Interviewer: The target is a putative short-chain dehydrogenase from bacteria: MSDVSAYSASKFAVIGFTNSLAKEVAKEGITVNALCPGIVGTGMWRGDDGLAKAFAKEGETEEQSWERNQESLLPQGEAQTPEDMGALVVYLASAAHVTGQAIAVDGGFGL

The starting binder is: GKIIRFANQIIVIRKPKKLSEEEAKKLKEKISKLFEALEEAFEDIEIEEKDAEEFLEKLKEYAKEKGNKELLEKLEDVVIYNITVRISSQ

Predicted starting complex, target first:
Amino acid sequence: MSDVSAYSASKFAVIGFTNSLAKEVAKEGITVNALCPGIVGTGMWRGDDGLAKAFAKEGETEEQSWERNQESLLPQGEAQTPEDMGALVVYLASAAHVTGQAIAVDGGFGL
Amino acid sequence: GKIIRFANQIIVIRKPKKLSEEEAKKLKEKISKLFEALEEAFEDIEIEEKDAEEFLEKLKEYAKEKGNKELLEKLEDVVIYNITVRISSQ
């Protein structure tokens, strides 16, 4: 199976699970949502084991690769931060009627 | 060359009242069963579930610093799971 197909399928599976679980617990007043980040400057992307290093072109530093990947992969051209994720969590903490949703905070990455 | 692909998805669960220990265990088991199903269906998938408690604690500390008791109370009713999917190529 190609890496792209497996990656896409895993994302849809998490979304489907979110929807199913939300239905199961709805009568208890519990909401369940998926927050889908785009590119965030965490250990997934940064450092010796991160994607920026792995995607570096010949002669590129990890930092140069990081900046290039932000611009090339994101419609907005700039990575999201953990604070951007936090803002949605704060909203969802009060959102009694938002459930079963997959909400991208991703600068357009998923489009 | 080996290509590693990552997906990071955060499941946010809001509970308007305390879950019993039994209810919380049930939710975690359902999430774990999702990962078992994914790993069984896709040979090249490695899945890590991490508790996002540290991130949530930072949000709570922010609410405390601002004296926002209402936000702090609402955040006490939230549980989050950080789900990282790694696909090891070839």

Designer: Every structure and outcome here is a computed prediction, untested by experiment.

Interviewer: The first design changes the binder's Q to W at position 9 and I to L at position 11, strand residues touching target V14 and F17 respectively. Is predicted binding tighter, looser or the same?

Designer: About the same, so the starting binder remains the incumbent. W9 spreads over target K11, V14, A34 and C36, while L11 moves to V32 and A34. The extra contact brings no net benefit.

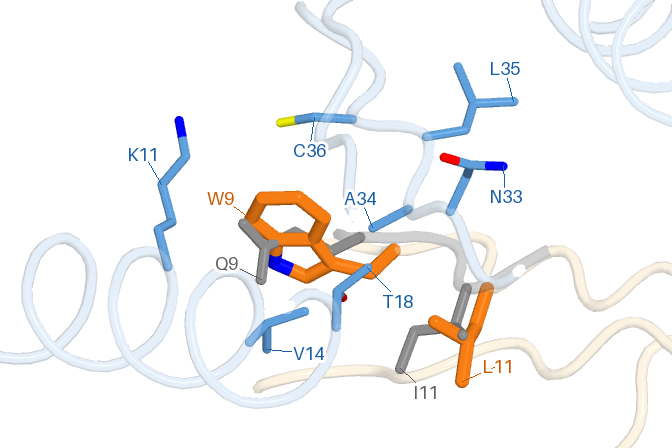
Q to W at position 9 and I to L at position 11 near target K11, V14 and A34, with old side chains gray, new ones orange and target residues blue. In every panel, a dashed line is a polar contact in that particular model; some don't hold up in repeat predictions, and the text doesn't count them.

Interviewer: Say we make I to K at position 11, which lies against target F17, and P to R at position 16, a loop residue on target G29 and I30. Predicted gain, loss or no real change?

Designer: A loss. R16 makes a backbone hydrogen bond to target G29, but K11 only grazes its neighbors. A charge probably suits that greasy patch poorly.

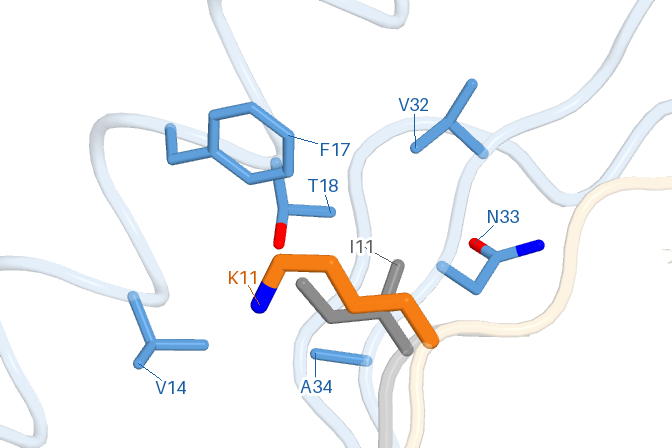
I to K at position 11, with target V14, F17 and A34.

Interviewer: Binder A7 rests on target Y7, and I11 on target F17. With A to S at position 7 and I to T at position 11, do we lose predicted affinity?

Designer: Yes, it falls. S7 has no stable contact and T11 scarcely reaches the target. Both substitutions add polarity, plausibly weakening nonpolar packing.

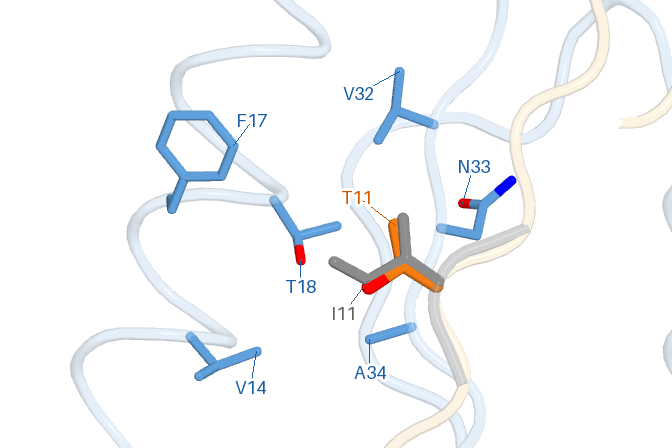
I to T at position 11, with target F17, V32 and A34.

Interviewer: Next come A to E at position 7, on target Y7, and K to L at position 74, whose helical lysine touches target A93 and hydrogen-bonds to S94. Is this predicted to bind worse than the incumbent?

Designer: Yes, worse. E7 gains a hydrogen bond to target Y7, while L74 keeps the packing but cannot bond to S94. That may be a poor exchange.

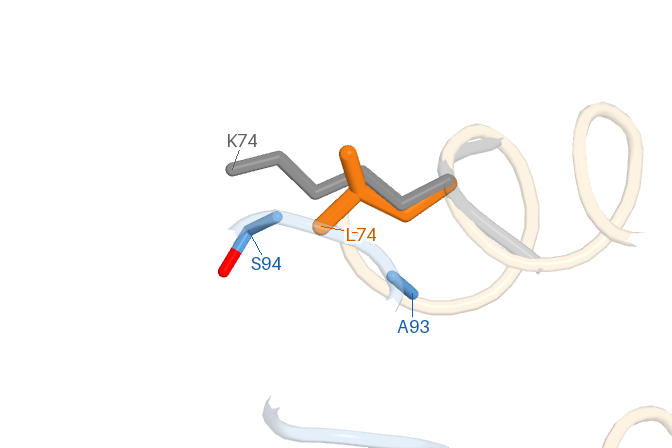
K to L at position 74, with target A93 and S94.

Interviewer: Take K to R at position 74, on target A93 and S94, with V to R at position 78, a strand residue on target A93. Does the modelled grip weaken or strengthen?

Designer: It weakens greatly. R74 still bonds to target S94 and R78 touches A93, but binder K30 loses its salt bridge to target E24. Two bulky, like-charged residues may crowd this spot.

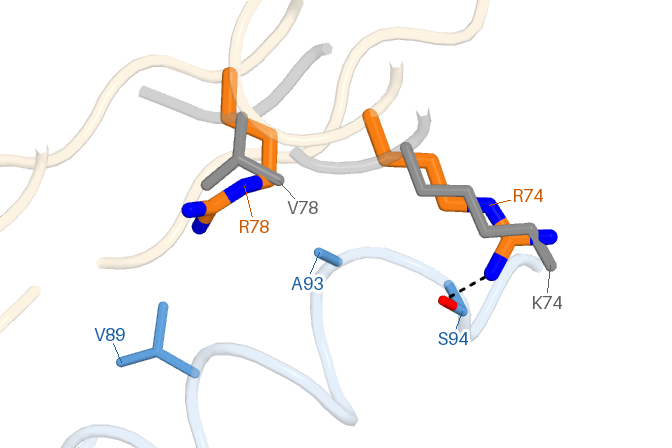
K to R at position 74 and V to R at position 78, with target V89, A93 and S94.

Interviewer: Binder R5 grazes target V4 and Y7, while I10 packs against target L35 and pairs with its backbone. Your predicted verdict on R to L at position 5 and I to R at position 10?

Designer: Looser. L5 settles against target V4 and Y7. R10 keeps the backbone bond but gives up the side-chain packing, which may matter more.

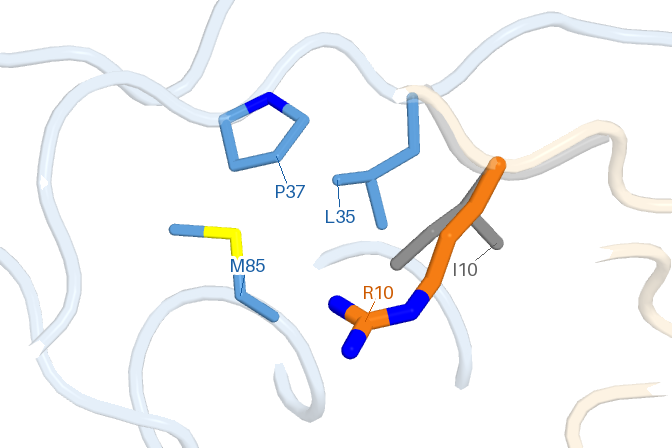
I to R at position 10, with target L35, P37 and M85.

Interviewer: Suppose we make I to E at position 10, on target L35, and L to F at position 19, a loop residue brushing target I30. Predicted gain or loss?

Designer: A loss. F19 packs against target I30, but E10 retains only the backbone bond. Designs with either charge here fall behind, suggesting that target L35 wants a hydrophobic partner.

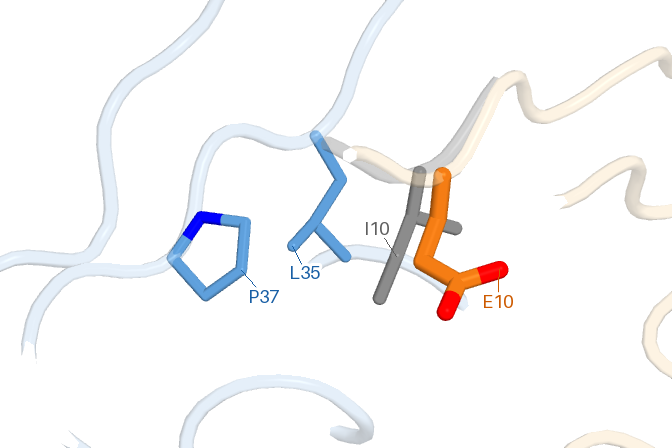
I to E at position 10, with target L35 and P37.

Interviewer: Binder R5 skims target V4 and Y7, and V85, on the third strand, skims target S10. Do R to H at position 5 and V to Y at position 85 cost predicted affinity?

Designer: No, we gain it, and this becomes the incumbent. H5 only brushes target L51, whereas Y85 lies against Y7, S10 and K11. The ring probably fills space that valine cannot reach, though the two substitutions aren't separated.

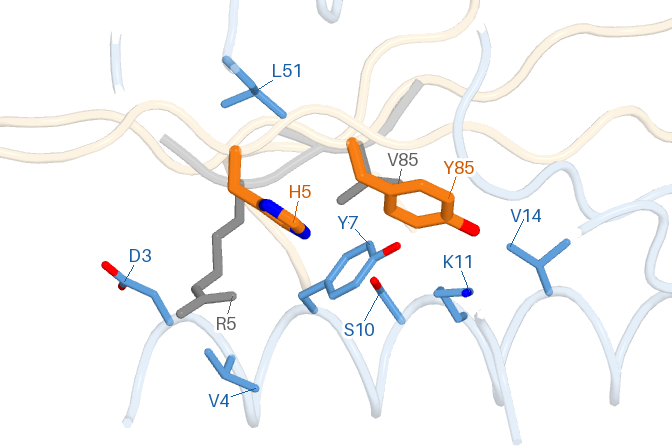
V to Y at position 85 and R to H at position 5, with target Y7, S10, K11 and L51.

Interviewer: On the binder's first helix, K30 touches target L21 and forms a salt bridge with E24, and L38 touches target A13 and V14. Is K to R at position 30 with L to F at position 38 predicted to be worse than the new incumbent?

Designer: Yes, worse. R30 keeps the bridge but leaves target L21, and F38 adds target F17. The contacts offer no clear explanation.

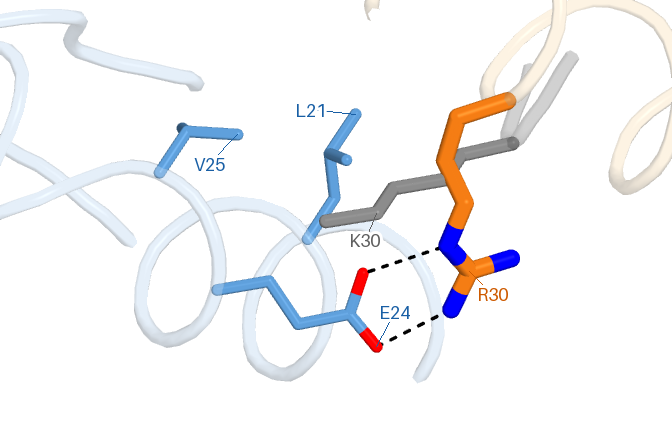
K to R at position 30, with target L21, E24 and V25.

Interviewer: Binder R14 bonds to the backbones of target T31 and A93 and touches A93 and A96. Loop residue F42 touches target A9, S10 and A13. How do R to H at position 14 and F to Y at position 42 affect the modelled grip?

Designer: They weaken it. H14 keeps both bonds but loses target A96. Y42 trades target A13 for A6, and binder I45 leaves target S10. The added hydroxyl may disturb that corner.

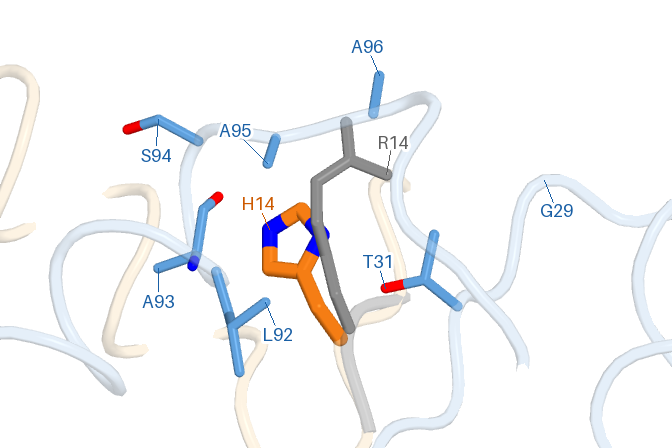
R to H at position 14, with target T31, A93 and A96.

Interviewer: Now I to V at position 3, which has no stable target contact, and I to T at position 11, currently on target V14. Tighter, looser or the same in the prediction?

Designer: Looser. V3 still makes no lasting contact, and T11 hardly touches the target. Both designs with T11 suffer, so threonine is probably too small or polar here.

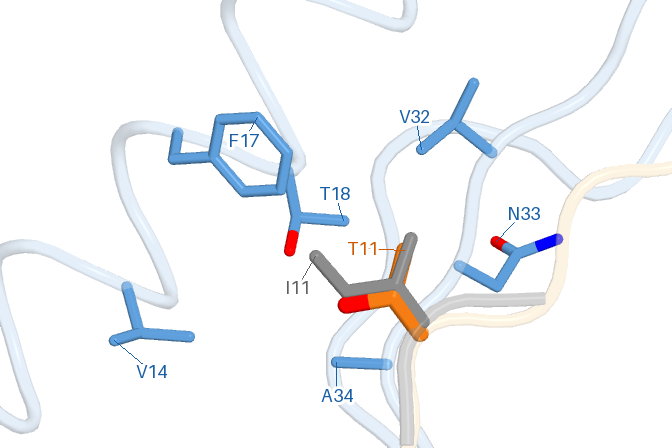
I to T at position 11, with target V14, F17 and A34.

Interviewer: Say we pair R to H at position 14, beside target T31, A93 and A96, with L to R at position 34, a helix residue on target F17. Predicted gain, loss or no real change?

Designer: A gain, making this the incumbent. H14 again keeps its bonds. R34 stays on target F17 and takes over the E24 salt bridge from binder K30. Arginine's long stem and charged tip seem suited to this boundary, though its contribution isn't isolated.

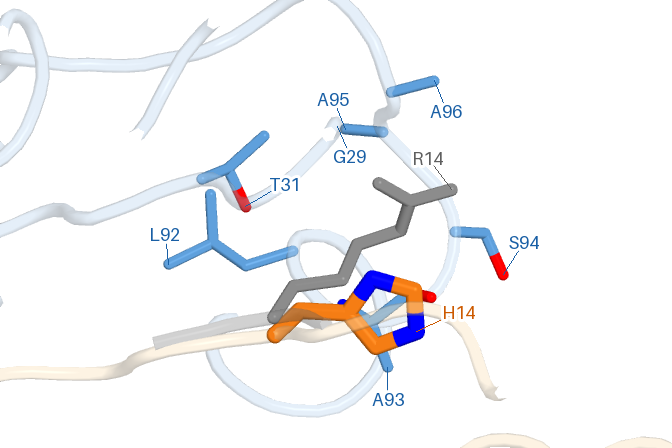
R to H at position 14, with target T31, L92 and A93.

Interviewer: Binder K30 now just brushes target E24, while Y85 covers target Y7, S10 and K11. With K to R at position 30 and Y to E at position 85, does predicted affinity drop?

Designer: Yes, sharply. R30 forms a salt bridge with target E28, but E85 touches only K11. Losing the ring's broad surface is the likely cost.

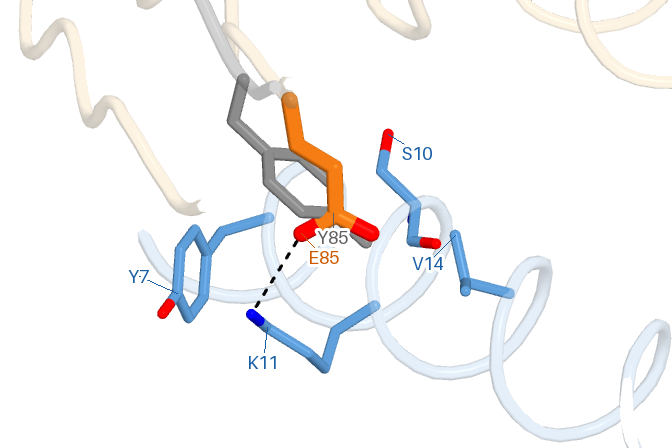
Y to E at position 85, with target Y7, S10 and K11.

Interviewer: Binder V12 pairs with the backbone of target N33 and touches V89 and L92. Is V to T at position 12, plus Y to Q at position 85 over target Y7, S10 and K11, predicted to be worse?

Designer: Yes, far worse. T12 keeps the pairing but loses target L92, and Q85 touches only Y7. This again suggests the ring matters, though threonine may share the blame.

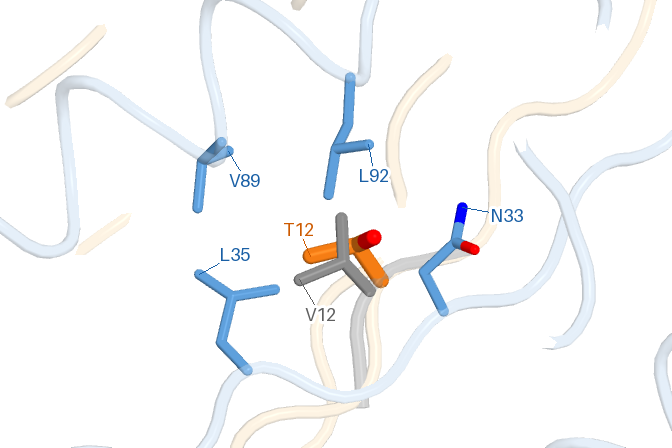
V to T at position 12, with target N33, V89 and L92.

Interviewer: Consider F to M at position 6, a strand residue on target Y7 and L51, and I to L at position 11, now on target A34. Is the modelled grip weaker or stronger?

Designer: Much weaker. M6 exchanges target Y7 for M44, and L11 moves to target F17, T18 and V32. L11 appeared earlier in a neutral design, so suspicion falls on the lost aromatic ring, without proof.

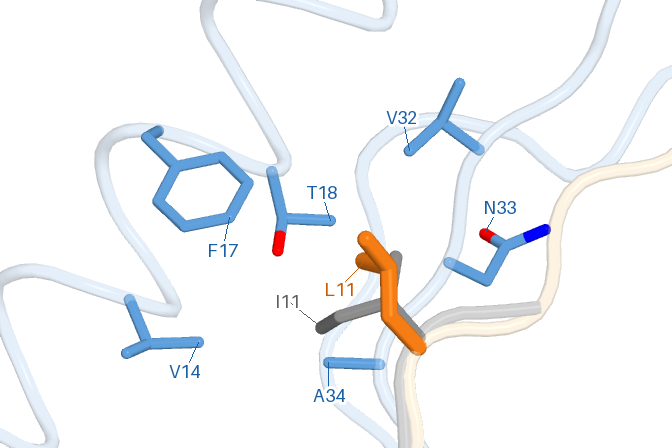
I to L at position 11, with target F17, T18 and V32.

Interviewer: Binder F35, on the first helix, touches target F17 and L21, and I45, on the second strand, touches target S10. Your predicted verdict on F to M at position 35 and I to T at position 45?

Designer: Far looser. M35 keeps only target F17, and T45 scarcely reaches A6 and S10. Both smaller residues probably leave gaps.

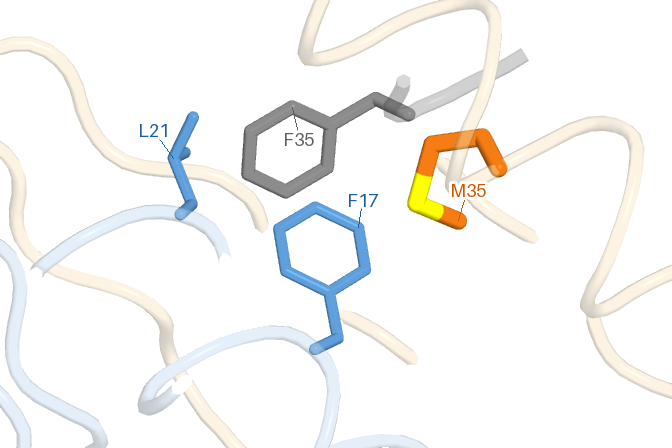
F to M at position 35, with target F17 and L21.

Interviewer: Suppose we make L to E at position 38, on target V14 and F17, and I to V at position 87, which has no stable contact. Predicted gain or loss?

Designer: A large loss, and the binder shifts on the target. E38 touches target F17 and bonds to its backbone but leaves V14, while V87 meets target A6. A charge on this hydrophobic face probably disrupts the fit.

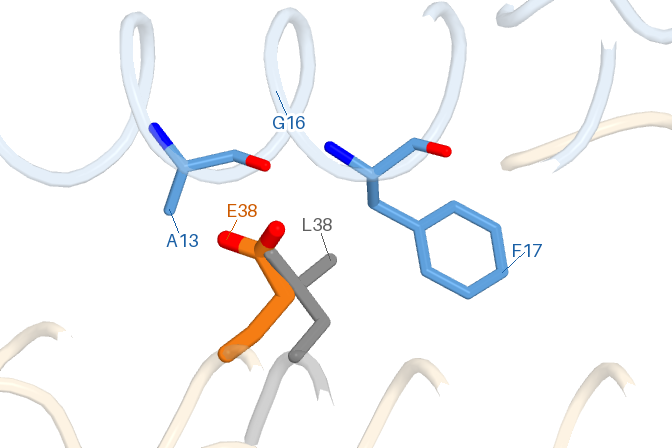
L to E at position 38, with target A13, G16 and F17 and the old binder overlaid on the new pose.

Interviewer: Binder L38 sits on target V14 and F17, and loop residue D44 hydrogen-bonds to target S10. Do L to M at position 38 and D to G at position 44 lower predicted affinity?

Designer: Yes, greatly. M38 swaps target V14 for A13, and G44 loses the bond. Glycine may also loosen the loop, and either substitution could be responsible.

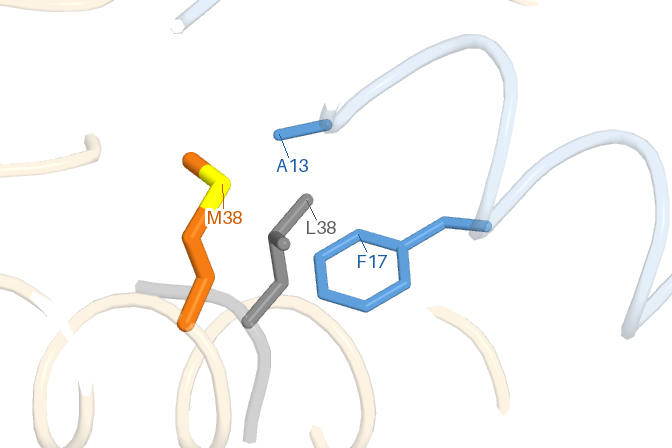
L to M at position 38, with target A13 and F17 and the old binder overlaid on the new pose.

Interviewer: Which design is best overall?

Designer: The incumbent carrying H5, H14, R34 and Y85, predicted to bind far better than the start, with a confidently modelled interface: GKIIHFANQIIVIHKPKKLSEEEAKKLKEKISKRFEALEEAFEDIEIEEKDAEEFLEKLKEYAKEKGNKELLEKLEDVVIYNITYRISSQ

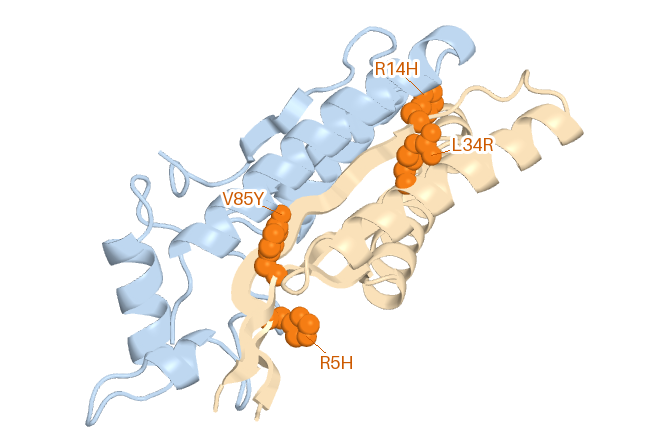
The final complex, with the target pale blue, the binder pale orange and side chains that differ from the start as orange spheres.

Interviewer: What does this target want from a binder?

Designer: The predictions favor a strand whose positions 10, 12 and 14 pair with the backbones of target L35, N33 and T31, with hydrophobic side chains at 10 through 12. They favor binder F35 and L38 over target V14, F17 and L21, with R34 reaching target E24. Around target Y7 and S10, they favor aromatic rings at binder positions 6, 42 and 85, supported by D44 and I45. Binder K74 and V78 suit target S94 and A93.

Since substitutions come in pairs, individual effects remain inferences. Still, the predictions argue against charges at binder positions 10, 11, 38 and 78, threonine at 11, and replacing the rings at 6, 35 and 85 with flexible side chains.